# Designing a minibinder against a Micromonosporaceae DUF35 protein

The target is a DUF35 domain-containing protein from Micromonosporaceae.

Target sequence: MDAGRVWRLYHRGELVGEIDEQSHDFPWTYGRFRPLPGFEPLRPLFVARSAALDADDDETMIRIGDEIRAAVTMTHPDGRPVAEFLLSIEDDEAGFRWHDEPFEDG

Starting binder sequence: MEEFLRALAAIRRVKKSMIGSGVSDEEVARWLENKLAEAEKRYFQLKRAKDNSEEAKREATRLELEWMILADLIYKLKKKMRNQ

Here is the predicted structure of the unmutated complex.
Amino acid sequence: MDAGRVWRLYHRGELVGEIDEQSHDFPWTYGRFRPLPGFEPLRPLFVARSAALDADDDETMIRIGDEIRAAVTMTHPDGRPVAEFLLSIEDDEAGFRWHDEPFEDG
Amino acid sequence: MEEFLRALAAIRRVKKSMIGSGVSDEEVARWLENKLAEAEKRYFQLKRAKDNSEEAKREATRLELEWMILADLIYKLKKKMRNQ
């Protein structure tokens, strides 16, 4: 049977990467990142964001972060869209946290 | 832009102070998670209100920036902890 949960990343409707779920540290989910060819144009953005963070260059971090957020969508293992997420990718590792719906008042 | 950078600088300053005082990486990560949770809550509350005023737009941008940067700081710190 299926051995693991796979989260999927899309760019303009094209599957560009997969995350094989490995562990949790609530609210974080961690997994192995497997890029597809369509991810290659996006890779420099993730690399540059990580470098900007290390350099304390928040202005660059913000600009690149906005580009990534506009370019990438994610789906749950069952195919449902993830409404909101924060995603970090380094090499073959990904970490993300997410929300399915806005917070409820009640 | 300056208010956004000031807020981030304050967070980085507290983080640096905690580390300089011998606070463990785990406790720093927990503090950052609490700051992120506060920002997430306010961000989604603002998005649900659908207020299109310029002031609401600026606040949403600020919270989103805090949210993104805090998440990356936490991810890096937890990765460091996993490699120790």

Every complex here is a predicted structure, and every effect on binding is judged from computed interface scores rather than measured.

## Round 1: K78Y

K78, on binder helix 3, forms a salt bridge with target D25. With tyrosine in its place, the design is inferior by the score, and the start remains the running best. The variant cannot be placed reliably on the target, so its contacts are unknown. Losing the charge opposite D25 is a plausible cause, but only a guess.

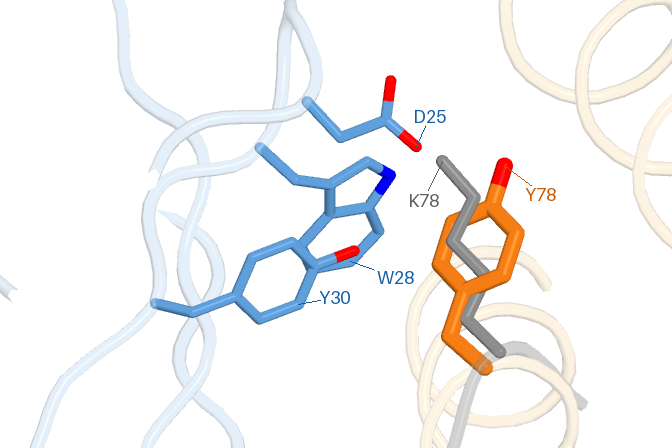
K78Y near target D25, W28 and Y30, with the old side chain gray, the new one orange and target residues blue. Throughout, dashed lines are the polar contacts of just the one model drawn; only those that persist from model to model count as bonds in the text.

## Round 2: D72L

D72, on binder helix 3, makes a salt bridge with target R49, hydrogen-bonds to S88 and lies against L53 and M61. The leucine variant is superior by the score and becomes the running best.

L72 gives up the polar interactions and rests against target R49 and L53. Burying a carboxylate means stripping away its water, and a salt bridge does not always repay that cost. With hydrophobic neighbors, this site probably suits leucine better.

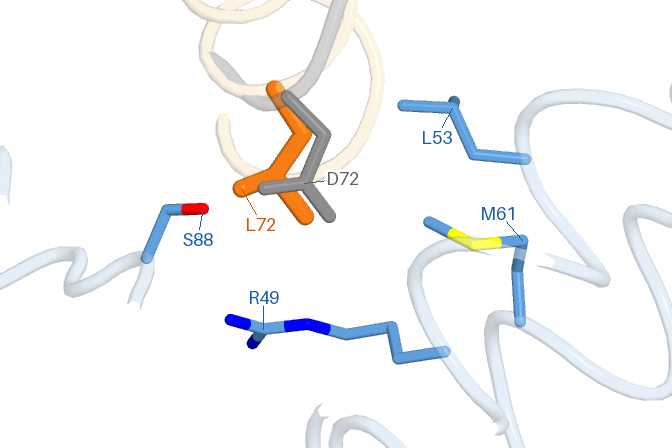
D72L with target R49, L53, M61 and S88.

## Round 3: M68I

In the running best, M68 on helix 3 contacts target M61, G65 and L86. Isoleucine proves inferior by the score, so methionine stays. I68 only grazes target R69 and L86. The two side chains are similarly hydrophobic, which suggests that shape matters: flexible methionine can reach a surface that shorter, beta-branched isoleucine misses.

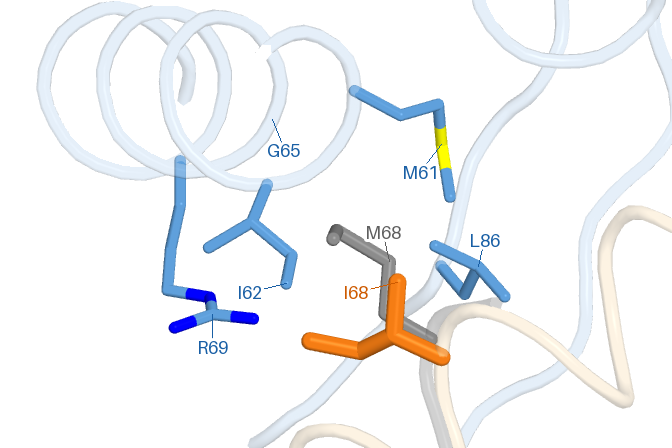
M68I with target M61, I62, G65, R69 and L86.

## Round 4: L72D + K76R

Both mutations are on binder helix 3. L72 touches target R49 and L53, while K76 hydrogen-bonds to target S50, lies along L53 and forms salt bridges with D54 and E90. By the score, the pair is inferior to the running best and is dropped.

D72 regains its polar contacts with target R49 and S88, and R76 keeps much the same partners as lysine. Undoing round 2 could account for the decline, so the arginine cannot be judged separately.

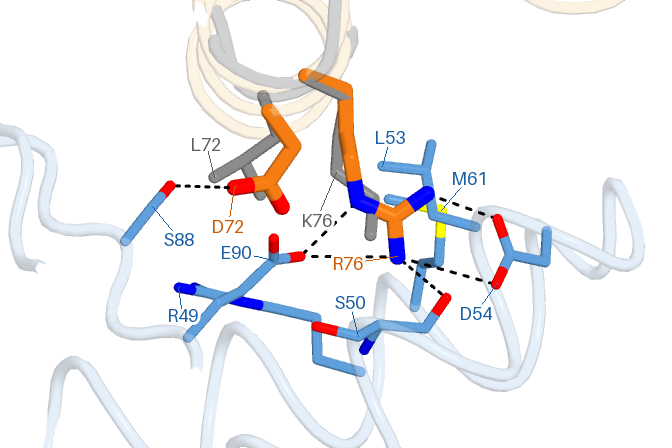
L72D + K76R with target R49, S50, L53, D54, M61, S88 and E90.

## Round 5: R48Q + K78Y

R48 on binder helix 2 just brushes target E104, whereas binder K78 lies against target D25 and W28 and pairs its charge with D25. The double mutant is inferior by the score, and neither change is kept.

Q48 finds no stable partner, and Y78 touches target W28 but loses D25. That missing salt bridge is the likelier cause, in line with round 1, though this round does not separate the mutations.

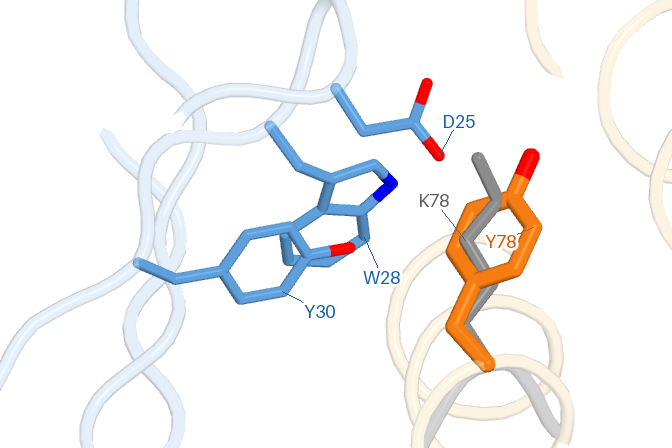
K78Y with target D25, W28 and Y30.

## Round 6: Y75T

Y75 on binder helix 3 lies across the target's strands, contacting W28, Y30, S88 and G95. Threonine here gives a design inferior by the score, so tyrosine is retained. T75 makes only faint contact with target W28 and S88. A small side chain apparently cannot cover the stretch of sheet that the aromatic ring spans.

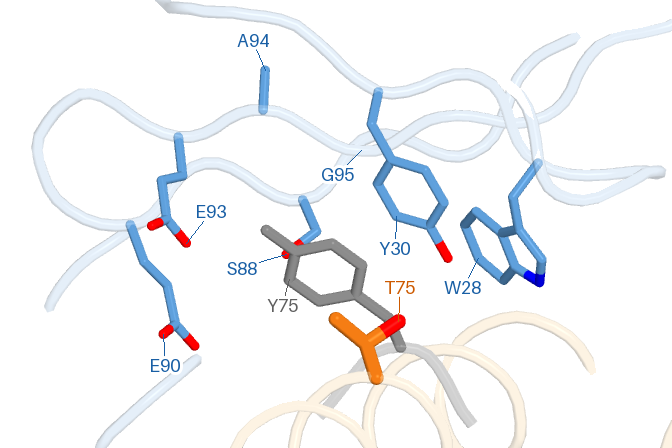
Y75T with target W28, Y30, S88, E90, E93, A94 and G95.

## Round 7: L5R

L5 on binder helix 1 lightly touches target D58, E59 and I62. Arginine comes out about level by the score, leaving the running best unchanged. R5 forms a salt bridge with target E59, while binder E33 and L36 lose contact with target R97. The changes may offset each other, or a salt bridge at the rim may simply be worth little.

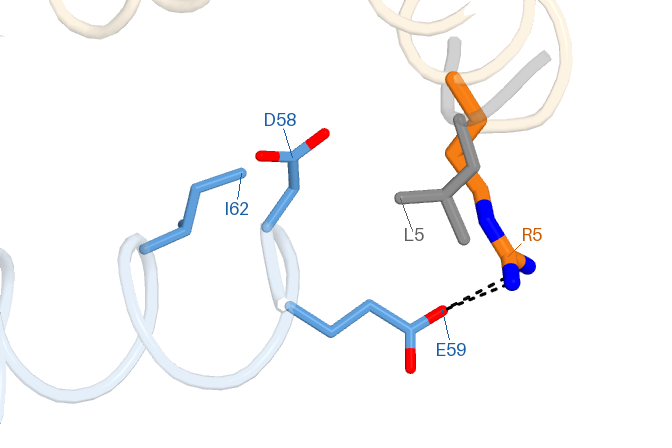
L5R with target D58, E59 and I62.

## Round 8: L73A

Binder L73, on helix 3, sits against target L53. Trimming it to alanine is inferior by the score, and the leucine stays. A73 hardly reaches L53, and neighboring binder L72 loses its contact with that residue too. This suggests that the adjacent leucines work together to cover a hydrophobic spot on the target helix.

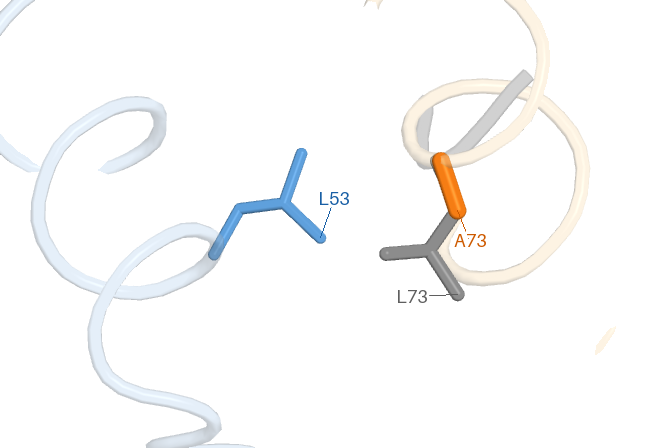
L73A with target L53.

## Round 9: R48K

R48 on binder helix 2 has only a glancing contact with target E104. By the score, lysine is comparable, and the running best keeps arginine. K48 has no persistent contact with the target, so this position seems to contribute little with either basic residue.

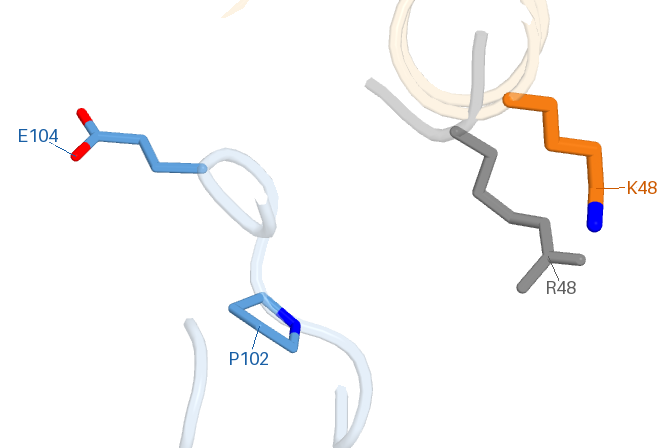
R48K with target P102 and E104.

## Round 10: L5F

This mutation puts an aromatic ring on binder helix 1, where L5 skims target D58, E59 and I62. The score is essentially unchanged, and L5 stays. F5 makes fuller contact with those same residues, yet brings no predicted gain. With leucine, arginine and phenylalanine all performing alike, position 5 looks tolerant.

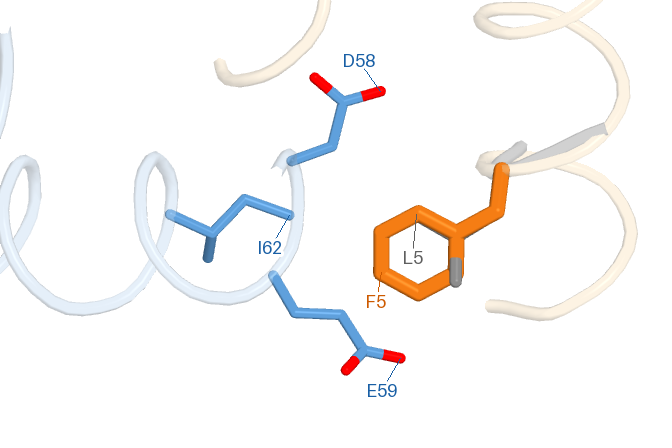
L5F with target D58, E59 and I62.

## Round 11: R12N

R12 on binder helix 1 rests on target D56 and forms salt bridges with D56 and D58. The asparagine variant is inferior by the score and is set aside. Short and neutral, N12 scarcely reaches either aspartate. Binder K15 picks up a salt bridge with target D56, but that apparently does not replace what arginine supplies.

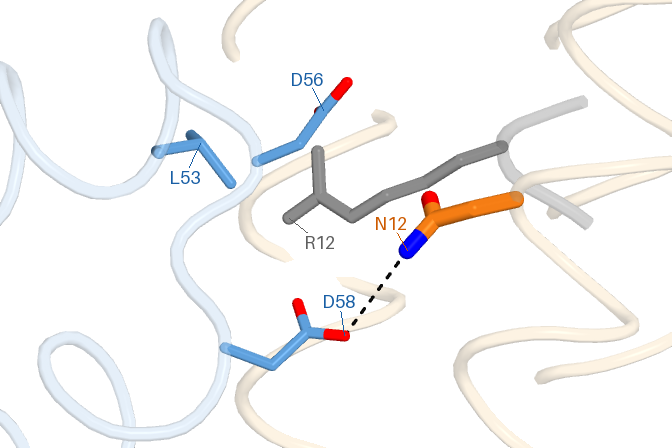
R12N with target L53, D56 and D58.

## Round 12: K47Q + E64D

K47 on binder helix 2 has no consistent target partner, and E64 on helix 3 forms a salt bridge with target R69. Together the mutations are roughly even with the running best by the score, and neither is adopted.

Q47 also stays clear of the target. D64 keeps the bridge to R69 but sits near the like charge of target E84. Shortening the acid preserves its charge, which may be why little changes.

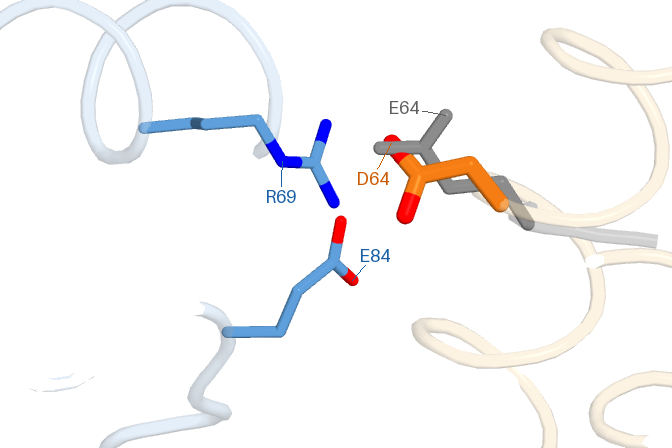
E64D with target R69 and E84.

## Round 13: R12Q

Glutamine now replaces binder R12, the salt-bridge partner of target D56 and D58. The result is inferior by the score, so R12 remains. Q12 is long enough to hydrogen-bond to D58, but it cannot form a salt bridge. Taken with round 11, this suggests that a neutral polar group is not enough for this acidic patch.

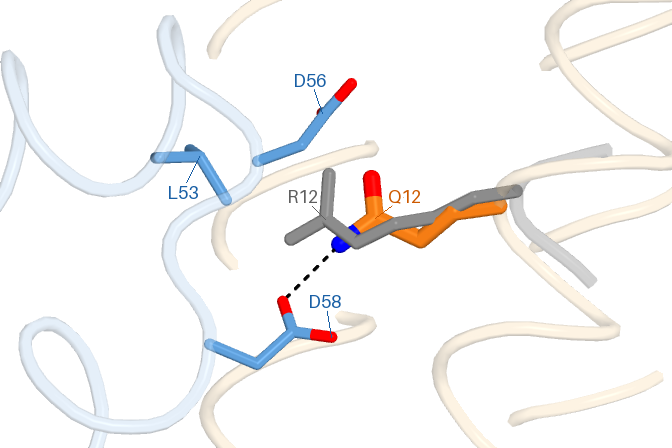
R12Q with target L53, D56 and D58.

## Round 14: R12K + R82M

Binder R12 pairs with target D56 and D58, while R82, near the end of binder helix 3, touches target Y30 and forms a salt bridge with E93. The score shows no real difference, and the running best stands.

K12 preserves the bridges to the aspartates, and M82 keeps target Y30 while losing E93. Set beside asparagine and glutamine, lysine points to positive charge as the need at position 12. The bridge from position 82 looks dispensable, although the paired mutations could mask each other.

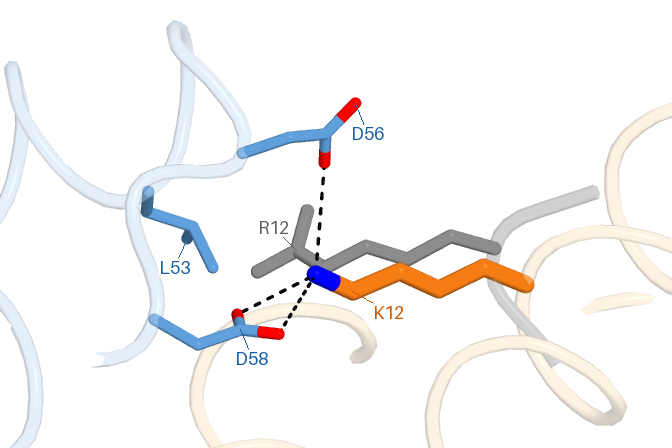
R12K with target L53, D56 and D58.

## Round 15: E64K

This mutation reverses the charge of E64 on binder helix 3, which forms a salt bridge with target R69. The variant is far superior by the score and becomes the running best, now carrying D72L + E64K.

K64 lies against target F103 and sits close to the like charge of R69, which alone would look unfavorable. However, the target surface is largely acidic, and aspartate at this position comes near target E84 in round 12. Lysine may suit that wider environment better than either acid, while also adding contact with F103. The contacts alone do not explain the size of the gain.

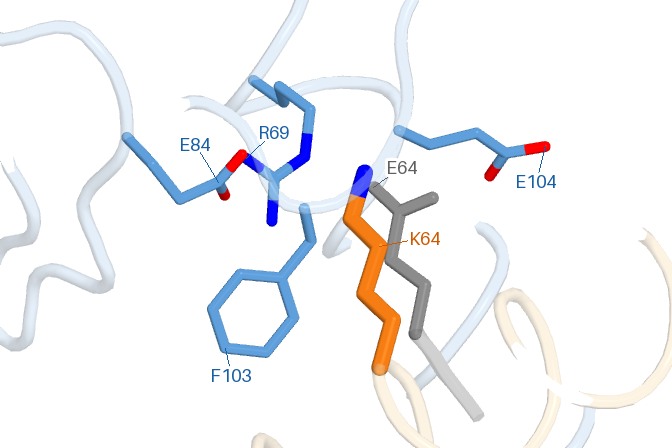
E64K with target R69, E84, F103 and E104.

## Round 16: W67R

W67 on binder helix 3 nestles among target L86, R97, H99 and F103. By the score, arginine is far inferior, and tryptophan is kept. R67 makes only marginal contact with target E84, L86 and H99. The broad indole ring probably supplies packing that arginine cannot, so added positive charge is no general recipe, even on an acidic target.

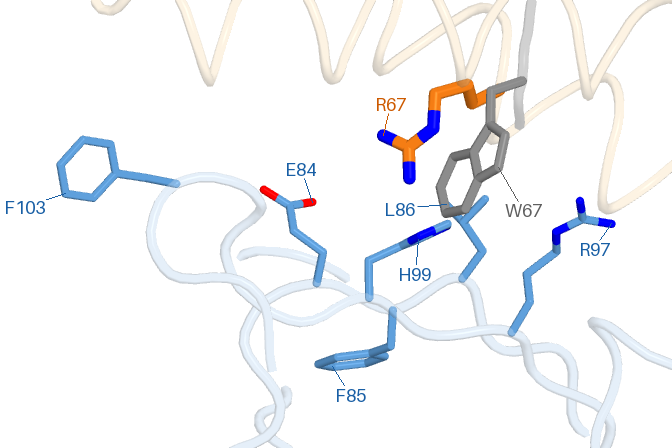
W67R with target E84, F85, L86, R97, H99 and F103.

## Round 17: Y43I + A71L

Y43 on binder helix 2 touches target F103 and hydrogen-bonds to the backbone of P102 and F103. A71 on binder helix 3 contacts target W28 and makes a backbone hydrogen bond to it. The combination is superior by the score and becomes the running best.

I43 keeps the F103 contact without the hydrogen bonds. L71 retains the interactions with target W28 and extends to P27, L86 and R97. Filling space left by alanine is an appealing explanation, but neither mutation is tested alone, so the credit belongs to the pair.

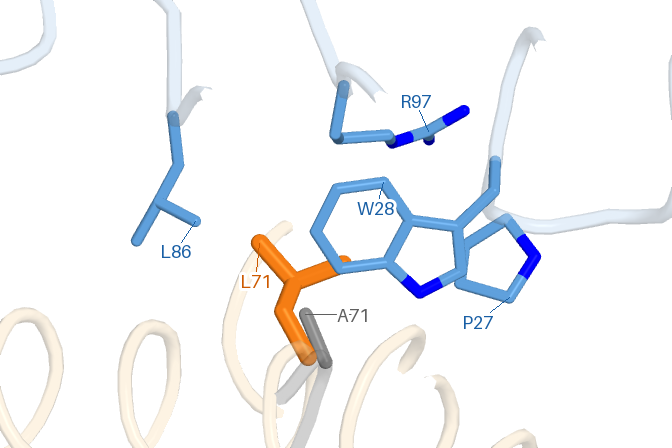
A71L with target P27, W28, L86 and R97.

## The overall best and what the target wants

The best design carries Y43I + E64K + A71L + D72L. It is far superior to the start by the score, and its interface is predicted with confidence.

Final binder sequence: MEEFLRALAAIRRVKKSMIGSGVSDEEVARWLENKLAEAEKRIFQLKRAKDNSEEAKREATRLKLEWMILLLLIYKLKKKMRNQ

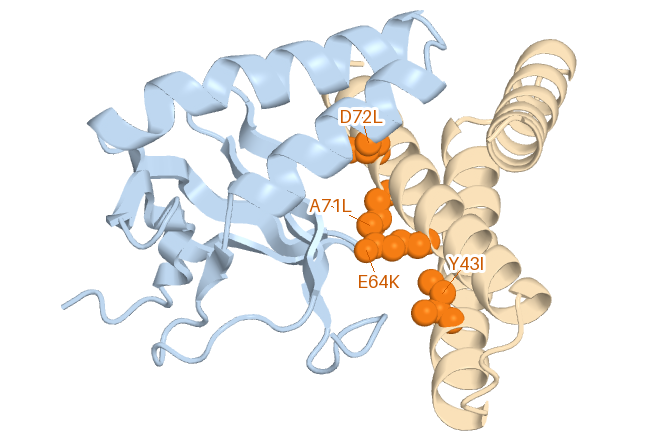
The final complex, with the target pale blue, the binder pale orange and side chains that differ from the start as orange spheres.

The predictions favor an interface built on large hydrophobic side chains along binder helix 3. Aromatic W67 covers target L86, R97 and F103, and Y75 covers target W28, Y30 and S88. Between them, flexible methionine is preferred to isoleucine at binder position 68, and leucine to aspartate at 72. Leucine also outperforms alanine at 73, although it has no direct target contact in the final model. L71 is favored in combination with I43 on helix 2.

Around that core, the predictions favor well-placed positive charge: arginine or probably lysine at binder position 12 for target D56 and D58, lysine at 78 for target D25, and above all lysine at 64, despite nearby target R69. Binder positions 5 and 48 appear to leave room for variation.

For predicted binding, the things to avoid are replacing the core aromatics with small or charged residues, shortening the hydrophobic side chains at 68 and 73, placing acids at 64 or 72, and removing the positive charges that face the target's aspartates.